The target is a bacterial MerR family transcriptional regulator.

Target sequence: MRMAELSTRSGTAVATIKYYQRENLLAGGERSGPNQALYAESHLERIRLIRGLTEVGGLSVAAVRRVLEAIDSELSLPETFEIAQHSVSATIDESAVSAKALARVDALTAGWHVSAANPGRLAAARVVDTFAEVGQTDARGWFDRYAAAALLAAEADIDELDARVDRAAKGETVVVGTVLGDKLFSGLRRAAQEHIAALRYGMPPEAAPEPAPGSAPEAAPDHTP

Starting minibinder sequence: SEENERAMDALVPDYHPVVDKGIKPSDADKVADLLRRADDLLAKVDDPPDRAMLHKMKARLTQ

The predicted pose of the binder on its target:
Amino acid sequence: MRMAELSTRSGTAVATIKYYQRENLLAGGERSGPNQALYAESHLERIRLIRGLTEVGGLSVAAVRRVLEAIDSELSLPETFEIAQHSVSATIDESAVSAKALARVDALTAGWHVSAANPGRLAAARVVDTFAEVGQTDARGWFDRYAAAALLAAEADIDELDARVDRAAKGETVVVGTVLGDKLFSGLRRAAQEHIAALRYGMPPEAAPEPAPGSAPEAAPDHTP
Amino acid sequence: SEENERAMDALVPDYHPVVDKGIKPSDADKVADLLRRADDLLAKVDDPPDRAMLHKMKARLTQ
């Protein structure tokens, strides 16, 4: 396909596609003449990935370049996870969080194989510090239940990764699962809060949720708000 | 038009460095210039992907 069709099919301005090529996020088209390049379905797929990572995932162009380079270079899966996790995380020094909060997070993740520098560990510790500062407590296992939910989500991510046989497909699944999985989980948690609140505090009869197959709602399908 | 195409092609590389690291107070003149160029193009271009991009740029620049 030519540039005009690539732009229309991707919903992406020609100027943005040219910018992606200039920034080495997208390969050039195959030359077919002066000022004429042909693009394949793989270019369309790459543009959709870049747009998903930027527009939904919130990644900067520099962060997108790093994760695409990890995929294209076929880095090890642990290396790809590290790059992807840092791409969605603020940089936090261990010295910027309290020893008490770090100890609390380490207790919540007891028996987990997590590095001291893991950006999720440091981010969780900063949140624990903030909960304490605003006077909120976890006396009913609040944070332990969050850790259990995080483990379920991570197991689902790894199961999808294991289902891919191709190394490049595995690398892409790592990046997509890490970057967009955060957004998916956050959205589903807000919808689940509304659902549980409706069950506990009342809701209009017409809005009553339908039973999930095989059980009462636990992580039932829902819709964005 | 080729003039509109060149203006679009110049706008995108000028926009990203301003927003990718967070807009700073020292960027005020650059932000004003980018907004004016986006508005000028919105008056001239009809292509839906082009218009969507220009609207997203303006939203990001005005937060």

All structures and binding changes described here are computed predictions, not laboratory measurements.

## Candidate 1

The edit is Lys56 to Arg, in the binder's third helix, where lysine forms a salt bridge with target Glu55 near the like-charged target Arg51. The variant is predicted to be affinity-enhancing and becomes the running best. Arginine retains both relationships and also packs against Glu55. Its broad guanidinium group may engage the carboxylate better than lysine's amine does.

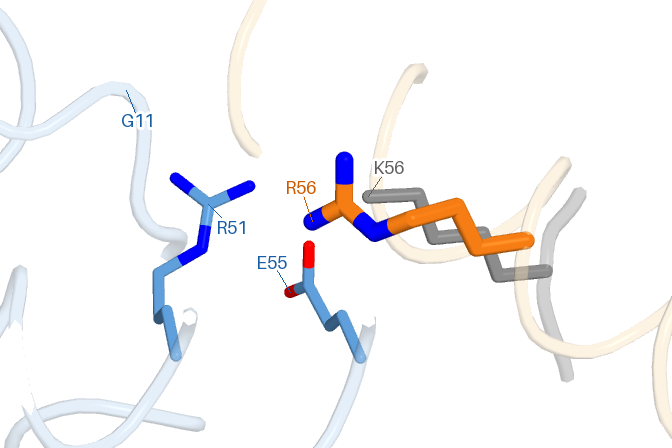
Lys56 to Arg, with the old side chain gray, the new one orange, and target Gly11, Arg51 and Glu55 blue. Throughout, dashed lines are the polar contacts of just the one model drawn; the discussion ignores those that don't recur across predictions.

## Candidate 2

His16 to Phe alters a first-helix residue that rests against target Tyr19 and Val61. The variant loses much of its predicted affinity and is dropped. It has no reliably modelled binding position, so contacts cannot explain the loss. The larger, nonpolar ring may fit poorly in this version of the interface.

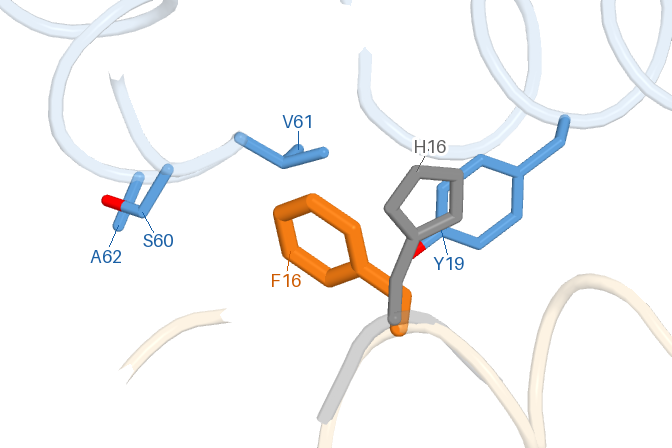
His16 to Phe, overlaid on the earlier pose beside target Tyr19, Ser60 and Val61.

## Candidate 3

The edits are Glu5 to Arg, Asp20 to Asn and Arg56 to Gln. Binder Glu5 and Arg56 form salt bridges with target Lys18 and Glu55, respectively, while Asp20 touches target Ser60 and hydrogen-bonds to the Val61 backbone. Should these edits be made, recognition is expected to deteriorate sharply, so none is kept. No dependable complex emerges, plausibly because two charge pairs disappear and Arg5 could repel Lys18.

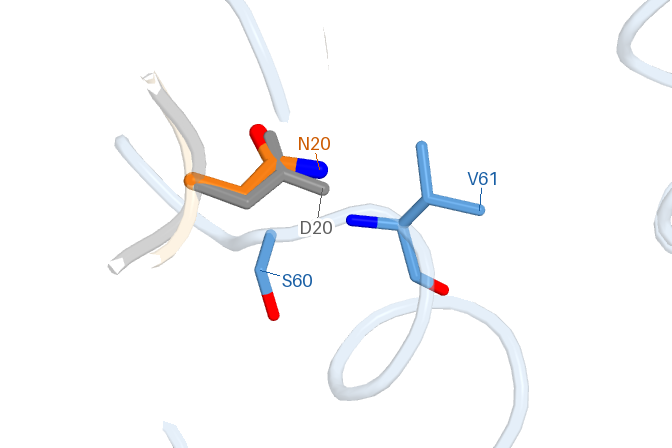
Asp20 to Asn, overlaid on the earlier pose beside target Ser60 and Val61.

## Candidate 4

Pro49 to Val changes a third-helix residue lying against target Gly11 and Thr12. Predicted affinity is similar to that of the running best, which stays in place. Valine covers the same loop residues, suggesting that proline's ring is dispensable. Binder Arg56 stops packing against target Glu55, at no evident cost.

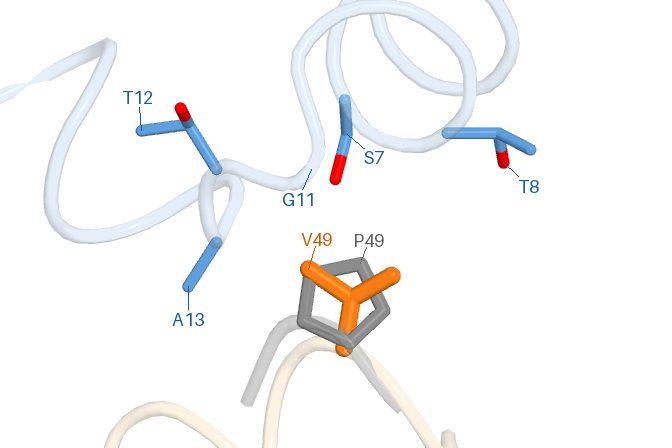
Pro49 to Val, with target Gly11, Thr12 and Ala13.

## Candidate 5

This candidate combines Met8 to Lys, His16 to Arg and Pro49 to Ser. On the target, the methionine grazes Ala15, the histidine meets Tyr19 and Val61, and the proline meets Gly11 and Thr12. Against the running best, the variant is predicted to bind far more weakly and is discarded. Its placement is uncertain. New positive charges near largely nonpolar surfaces could be responsible, though no edit is isolated.

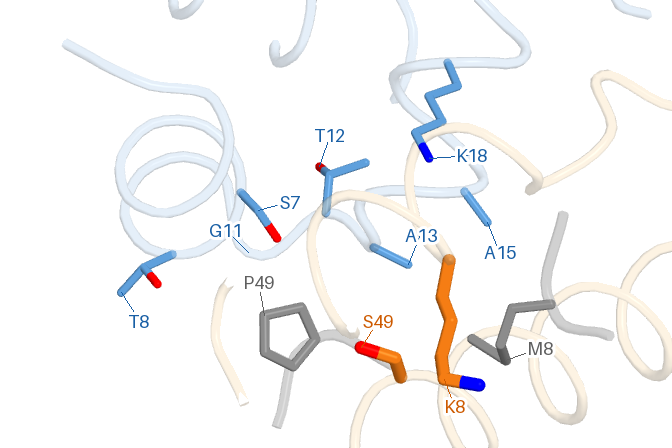
Pro49 to Ser and Met8 to Lys, overlaid on the earlier pose near target Gly11, Thr12, Ala15 and Lys18.

## Candidate 6

Asp9 to Val, His16 to Ile and Asp20 to Leu all fall in the first helix. The original residues engage target Lys18 (by a salt bridge), Tyr19 and Val61, and Ser60 and the Val61 backbone, respectively. The combination severely impairs predicted binding and is not retained. No convincing arrangement is found, perhaps because aliphatic side chains can supply neither the salt bridge nor the backbone hydrogen bond.

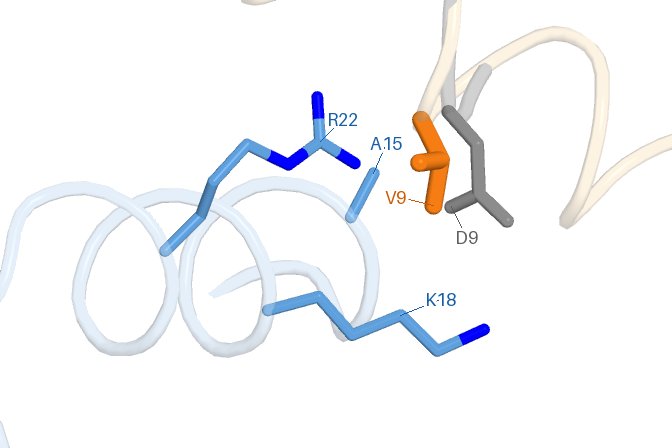
Asp9 to Val, overlaid on the earlier pose beside target Ala15, Lys18 and Arg22.

## Candidate 7

The edits are Glu5 to Gly, Val12 to Ala and His16 to Arg. Glu5 pairs with target Lys18, Val12 sits against target Ala15 and Tyr19, and His16 contacts target Tyr19 and Val61. The variant is classed as strongly affinity-lowering in the prediction and is set aside. With no trustworthy bound structure, lost charge pairing, reduced nonpolar packing and a helix loosened by glycine all remain possible causes.

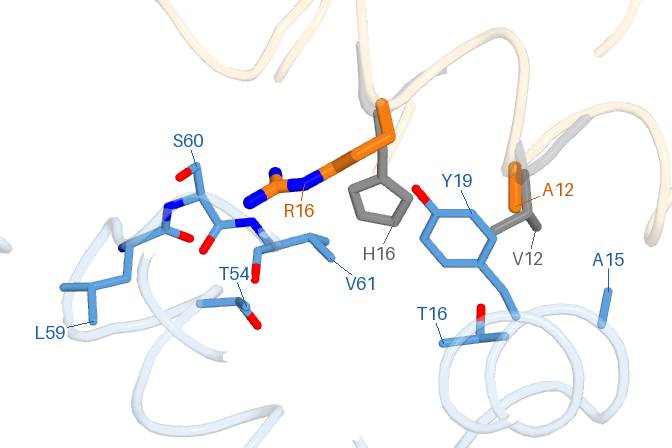
His16 to Arg and Val12 to Ala, overlaid on the earlier pose near target Ala15, Tyr19 and Val61.

## Candidate 8

Asp9 to Glu lengthens an acid that forms a salt bridge with target Lys18. The variant keeps roughly the same predicted affinity, and Asp9 stays. Glutamate preserves the bridge and adds packing against target Ala15, which suggests that reach matters little here while the charge is retained.

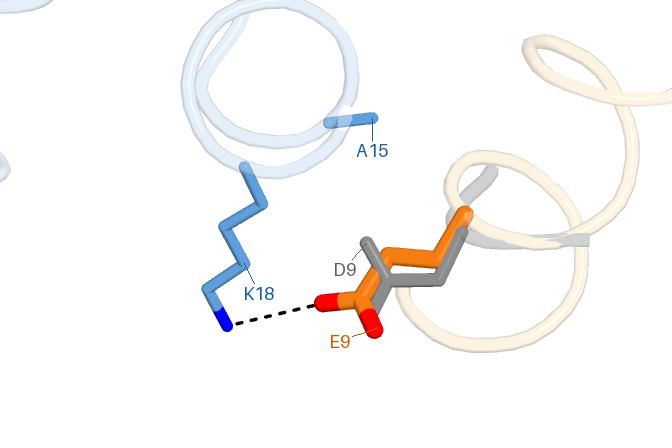
Asp9 to Glu, with target Ala15 and Lys18.

## Candidate 9

Asp50 to Val replaces a third-helix residue that only brushes target Ala13 and Val14. With this edit, recognition is expected to deteriorate greatly, so Asp50 remains. The binder cannot be placed with confidence, and the faint original contacts do not explain why. Aspartate may stabilize the start of its helix, a role that suits valine poorly.

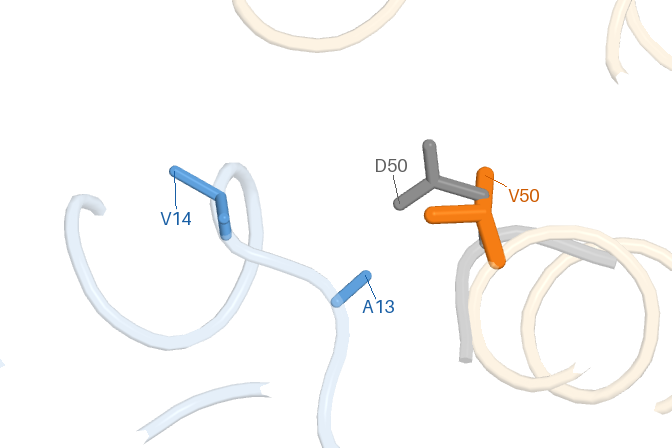
Asp50 to Val, overlaid on the earlier pose beside target Ala13 and Val14.

## Candidate 10

His16 to Tyr accompanies Asp47 to Asn and Pro49 to Val. His16 touches target Tyr19 and Val61, Pro49 touches target Gly11 and Thr12, and the binder's loop residue Asp47 has no lasting partner. Computed affinity is far lower than for the running best, which stands. Tyr16 and Val49 keep the old contacts, and Asn47 remains unengaged. Binder Arg56 loses its packing against target Glu55, but candidate 4 tolerates that, so the contacts leave the drop unexplained.

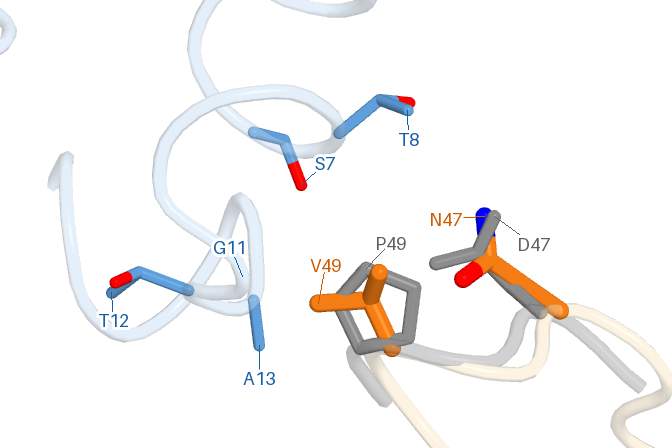
Pro49 to Val and Asp47 to Asn, with target Gly11, Thr12 and Ala13.

## Candidate 11

The edits are Asp9 to Phe, His16 to Met and Met53 to Ala. Asp9 pairs with target Lys18, His16 meets target Tyr19 and Val61, and third-helix Met53 leans on target Ala13. Compared with the running best, the variant is modelled as a much weaker binder and is dropped. Its binding position is unresolved. Losing a salt bridge and the ring at position 16 may both contribute.

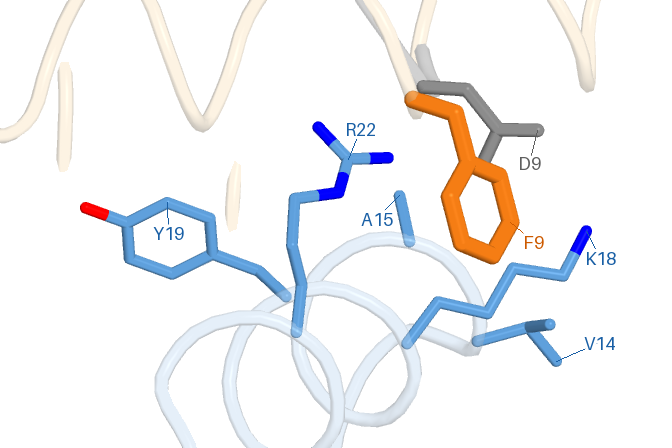
Asp9 to Phe, overlaid on the earlier pose beside target Ala15, Lys18 and Tyr19.

## Candidate 12

His16 to Gly joins Asp47 to Asn and Pro49 to Ala. His16 lies against target Tyr19 and Val61, and Pro49 against target Gly11 and Thr12, while Asp47 makes no consistent contact. Together the edits greatly impair modelled binding and are not carried forward. No reliable complex results. Glycine is a plausible cause, since it removes the ring and favors helices poorly.

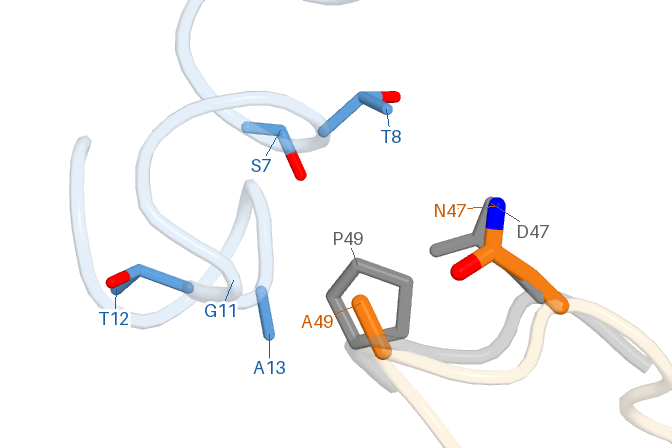
Pro49 to Ala and Asp47 to Asn, overlaid on the earlier pose near target Gly11 and Thr12.

## Candidate 13

The edits are Asp20 to Ser, Met53 to Ser and Arg56 to Tyr. The original residues contact target Ser60 and Val61, Ala13, and Glu55, respectively. The variant is predicted to be strongly affinity-lowering and is discarded. Its bound geometry is uncertain, but tyrosine cannot form the salt bridge, and serine may be too short to reach the Val61 backbone.

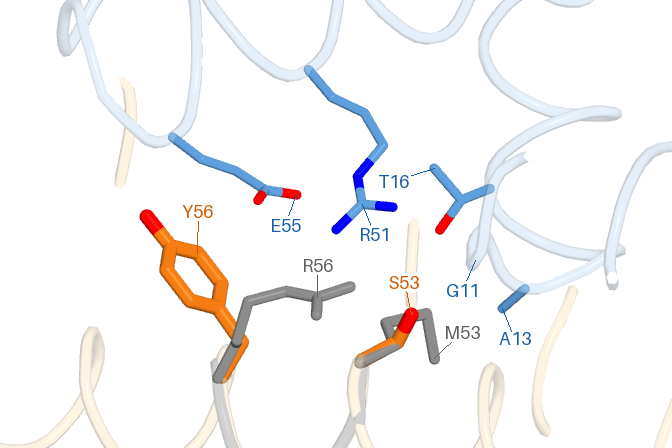
Arg56 to Tyr and Met53 to Ser, overlaid on the earlier pose near target Ala13, Arg51 and Glu55.

## Candidate 14

Asp9 to Glu comes with Asp20 to Gly and Asp50 to Gly. Asp9 pairs with target Lys18, Asp20 engages target Ser60 and Val61, and Asp50 skims target Ala13 and Val14. The variant loses a great deal of predicted affinity and is not kept. Glu9 maintains the bridge and reaches target Ala15, and binder Val12 gains contact with target Thr16. However, Gly20 merely grazes Ser60, without the Val61 hydrogen bond, and Gly50 only brushes Ala13. Because Glu9 alone is neutral, the glycines are the likelier cause.

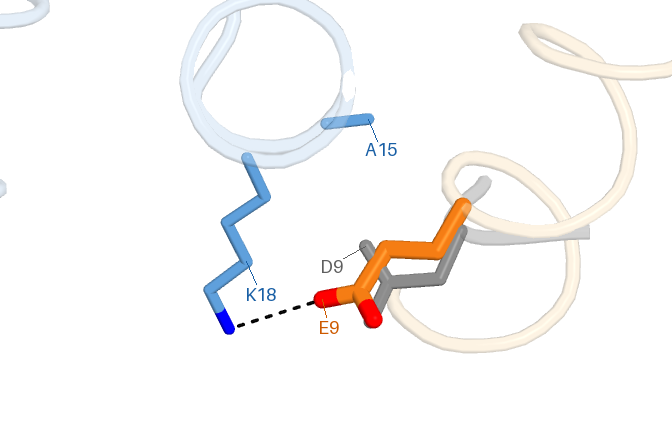
Asp9 to Glu, with target Ala15 and Lys18.

## Candidate 15

Pro49 to Ala shrinks the residue covering target Gly11 and Thr12. Should this edit be made, recognition is predicted to continue essentially unaltered, so the running best stands. Alanine packs against Thr12 alone, implying that the Gly11 contact contributes little.

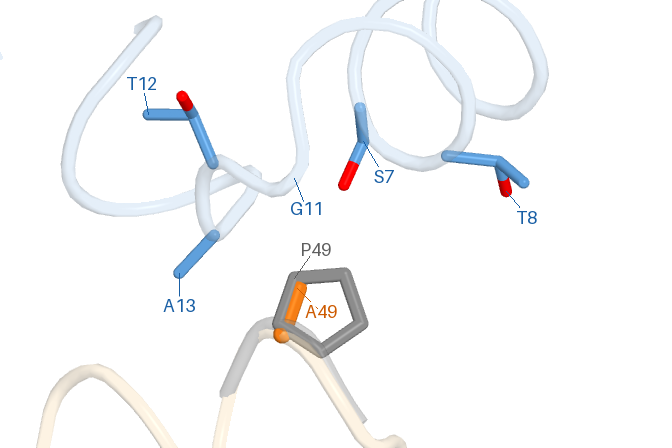
Pro49 to Ala, with target Gly11, Thr12 and Ala13.

## Candidate 16

The edits are His16 to Phe, Pro49 to Val and Met53 to Ala. His16 contacts target Tyr19 and Val61, Pro49 contacts target Gly11 and Thr12, and Met53 contacts target Ala13. Predicted affinity is far higher than for the running best, and all three edits are kept.

Phe16 packs against target Thr16 as well as Tyr19 and Val61, Val49 preserves the loop contacts, and Ala53 scarcely reaches Ala13. Binder Arg56 keeps its salt bridge with target Glu55 but not its packing. Since Phe16 alone is strongly unfavorable and Val49 alone is neutral, the edits appear to depend on one another. Trimming Met53 may let the ring settle against Thr16, although Ala53 is never tested alone.

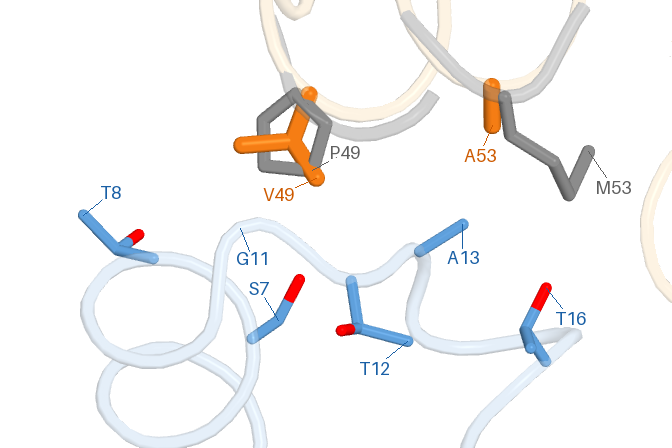
Pro49 to Val and Met53 to Ala, with target Gly11, Thr12, Ala13 and Thr16.

## The resulting design

The best design overall is candidate 16, carrying His16 to Phe, Pro49 to Val, Met53 to Ala and Lys56 to Arg. Its interface is confidently modelled, and its predicted binding far exceeds that of the start.

Final sequence: SEENERAMDALVPDYFPVVDKGIKPSDADKVADLLRRADDLLAKVDDPVDRAALHRMKARLTQ

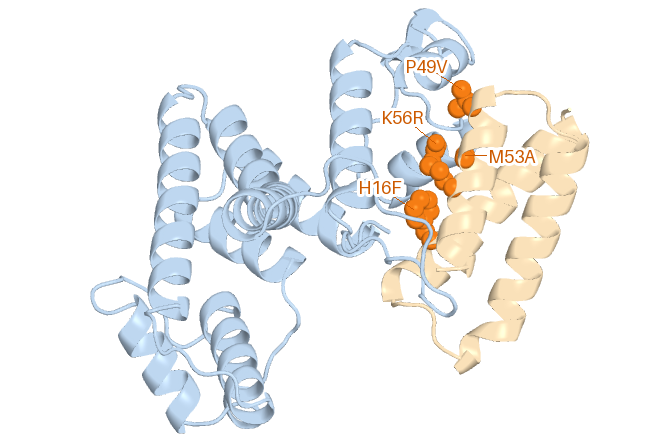
The final complex, with the target pale blue, the binder pale orange, and side chains that differ from the start as orange spheres.

## What the target favors

The predictions favor a nonpolar patch on the binder's first helix, where Val12, Pro13 and Phe16 gather around target Tyr19 and together extend to target Ala15, Thr16 and Val61. Acids flank this patch. Either Asp or Glu at position 9 pairs with target Lys18, and Asp20 meets target Ser60 and the Val61 backbone.

On the third helix, they favor Arg over Lys at position 56, opposite target Glu55, and retention of Asp50 despite its light contact. Position 49 accepts Pro, Val or Ala. Phe16 is favored only in the company of Val49 and Ala53, so these are best adopted as a set.

The predictions disfavor Phe16 alone, Val50, and combinations that remove the charged contacts or put glycine in the helices. Every other replacement tried at position 16 also fares poorly, although always alongside additional edits.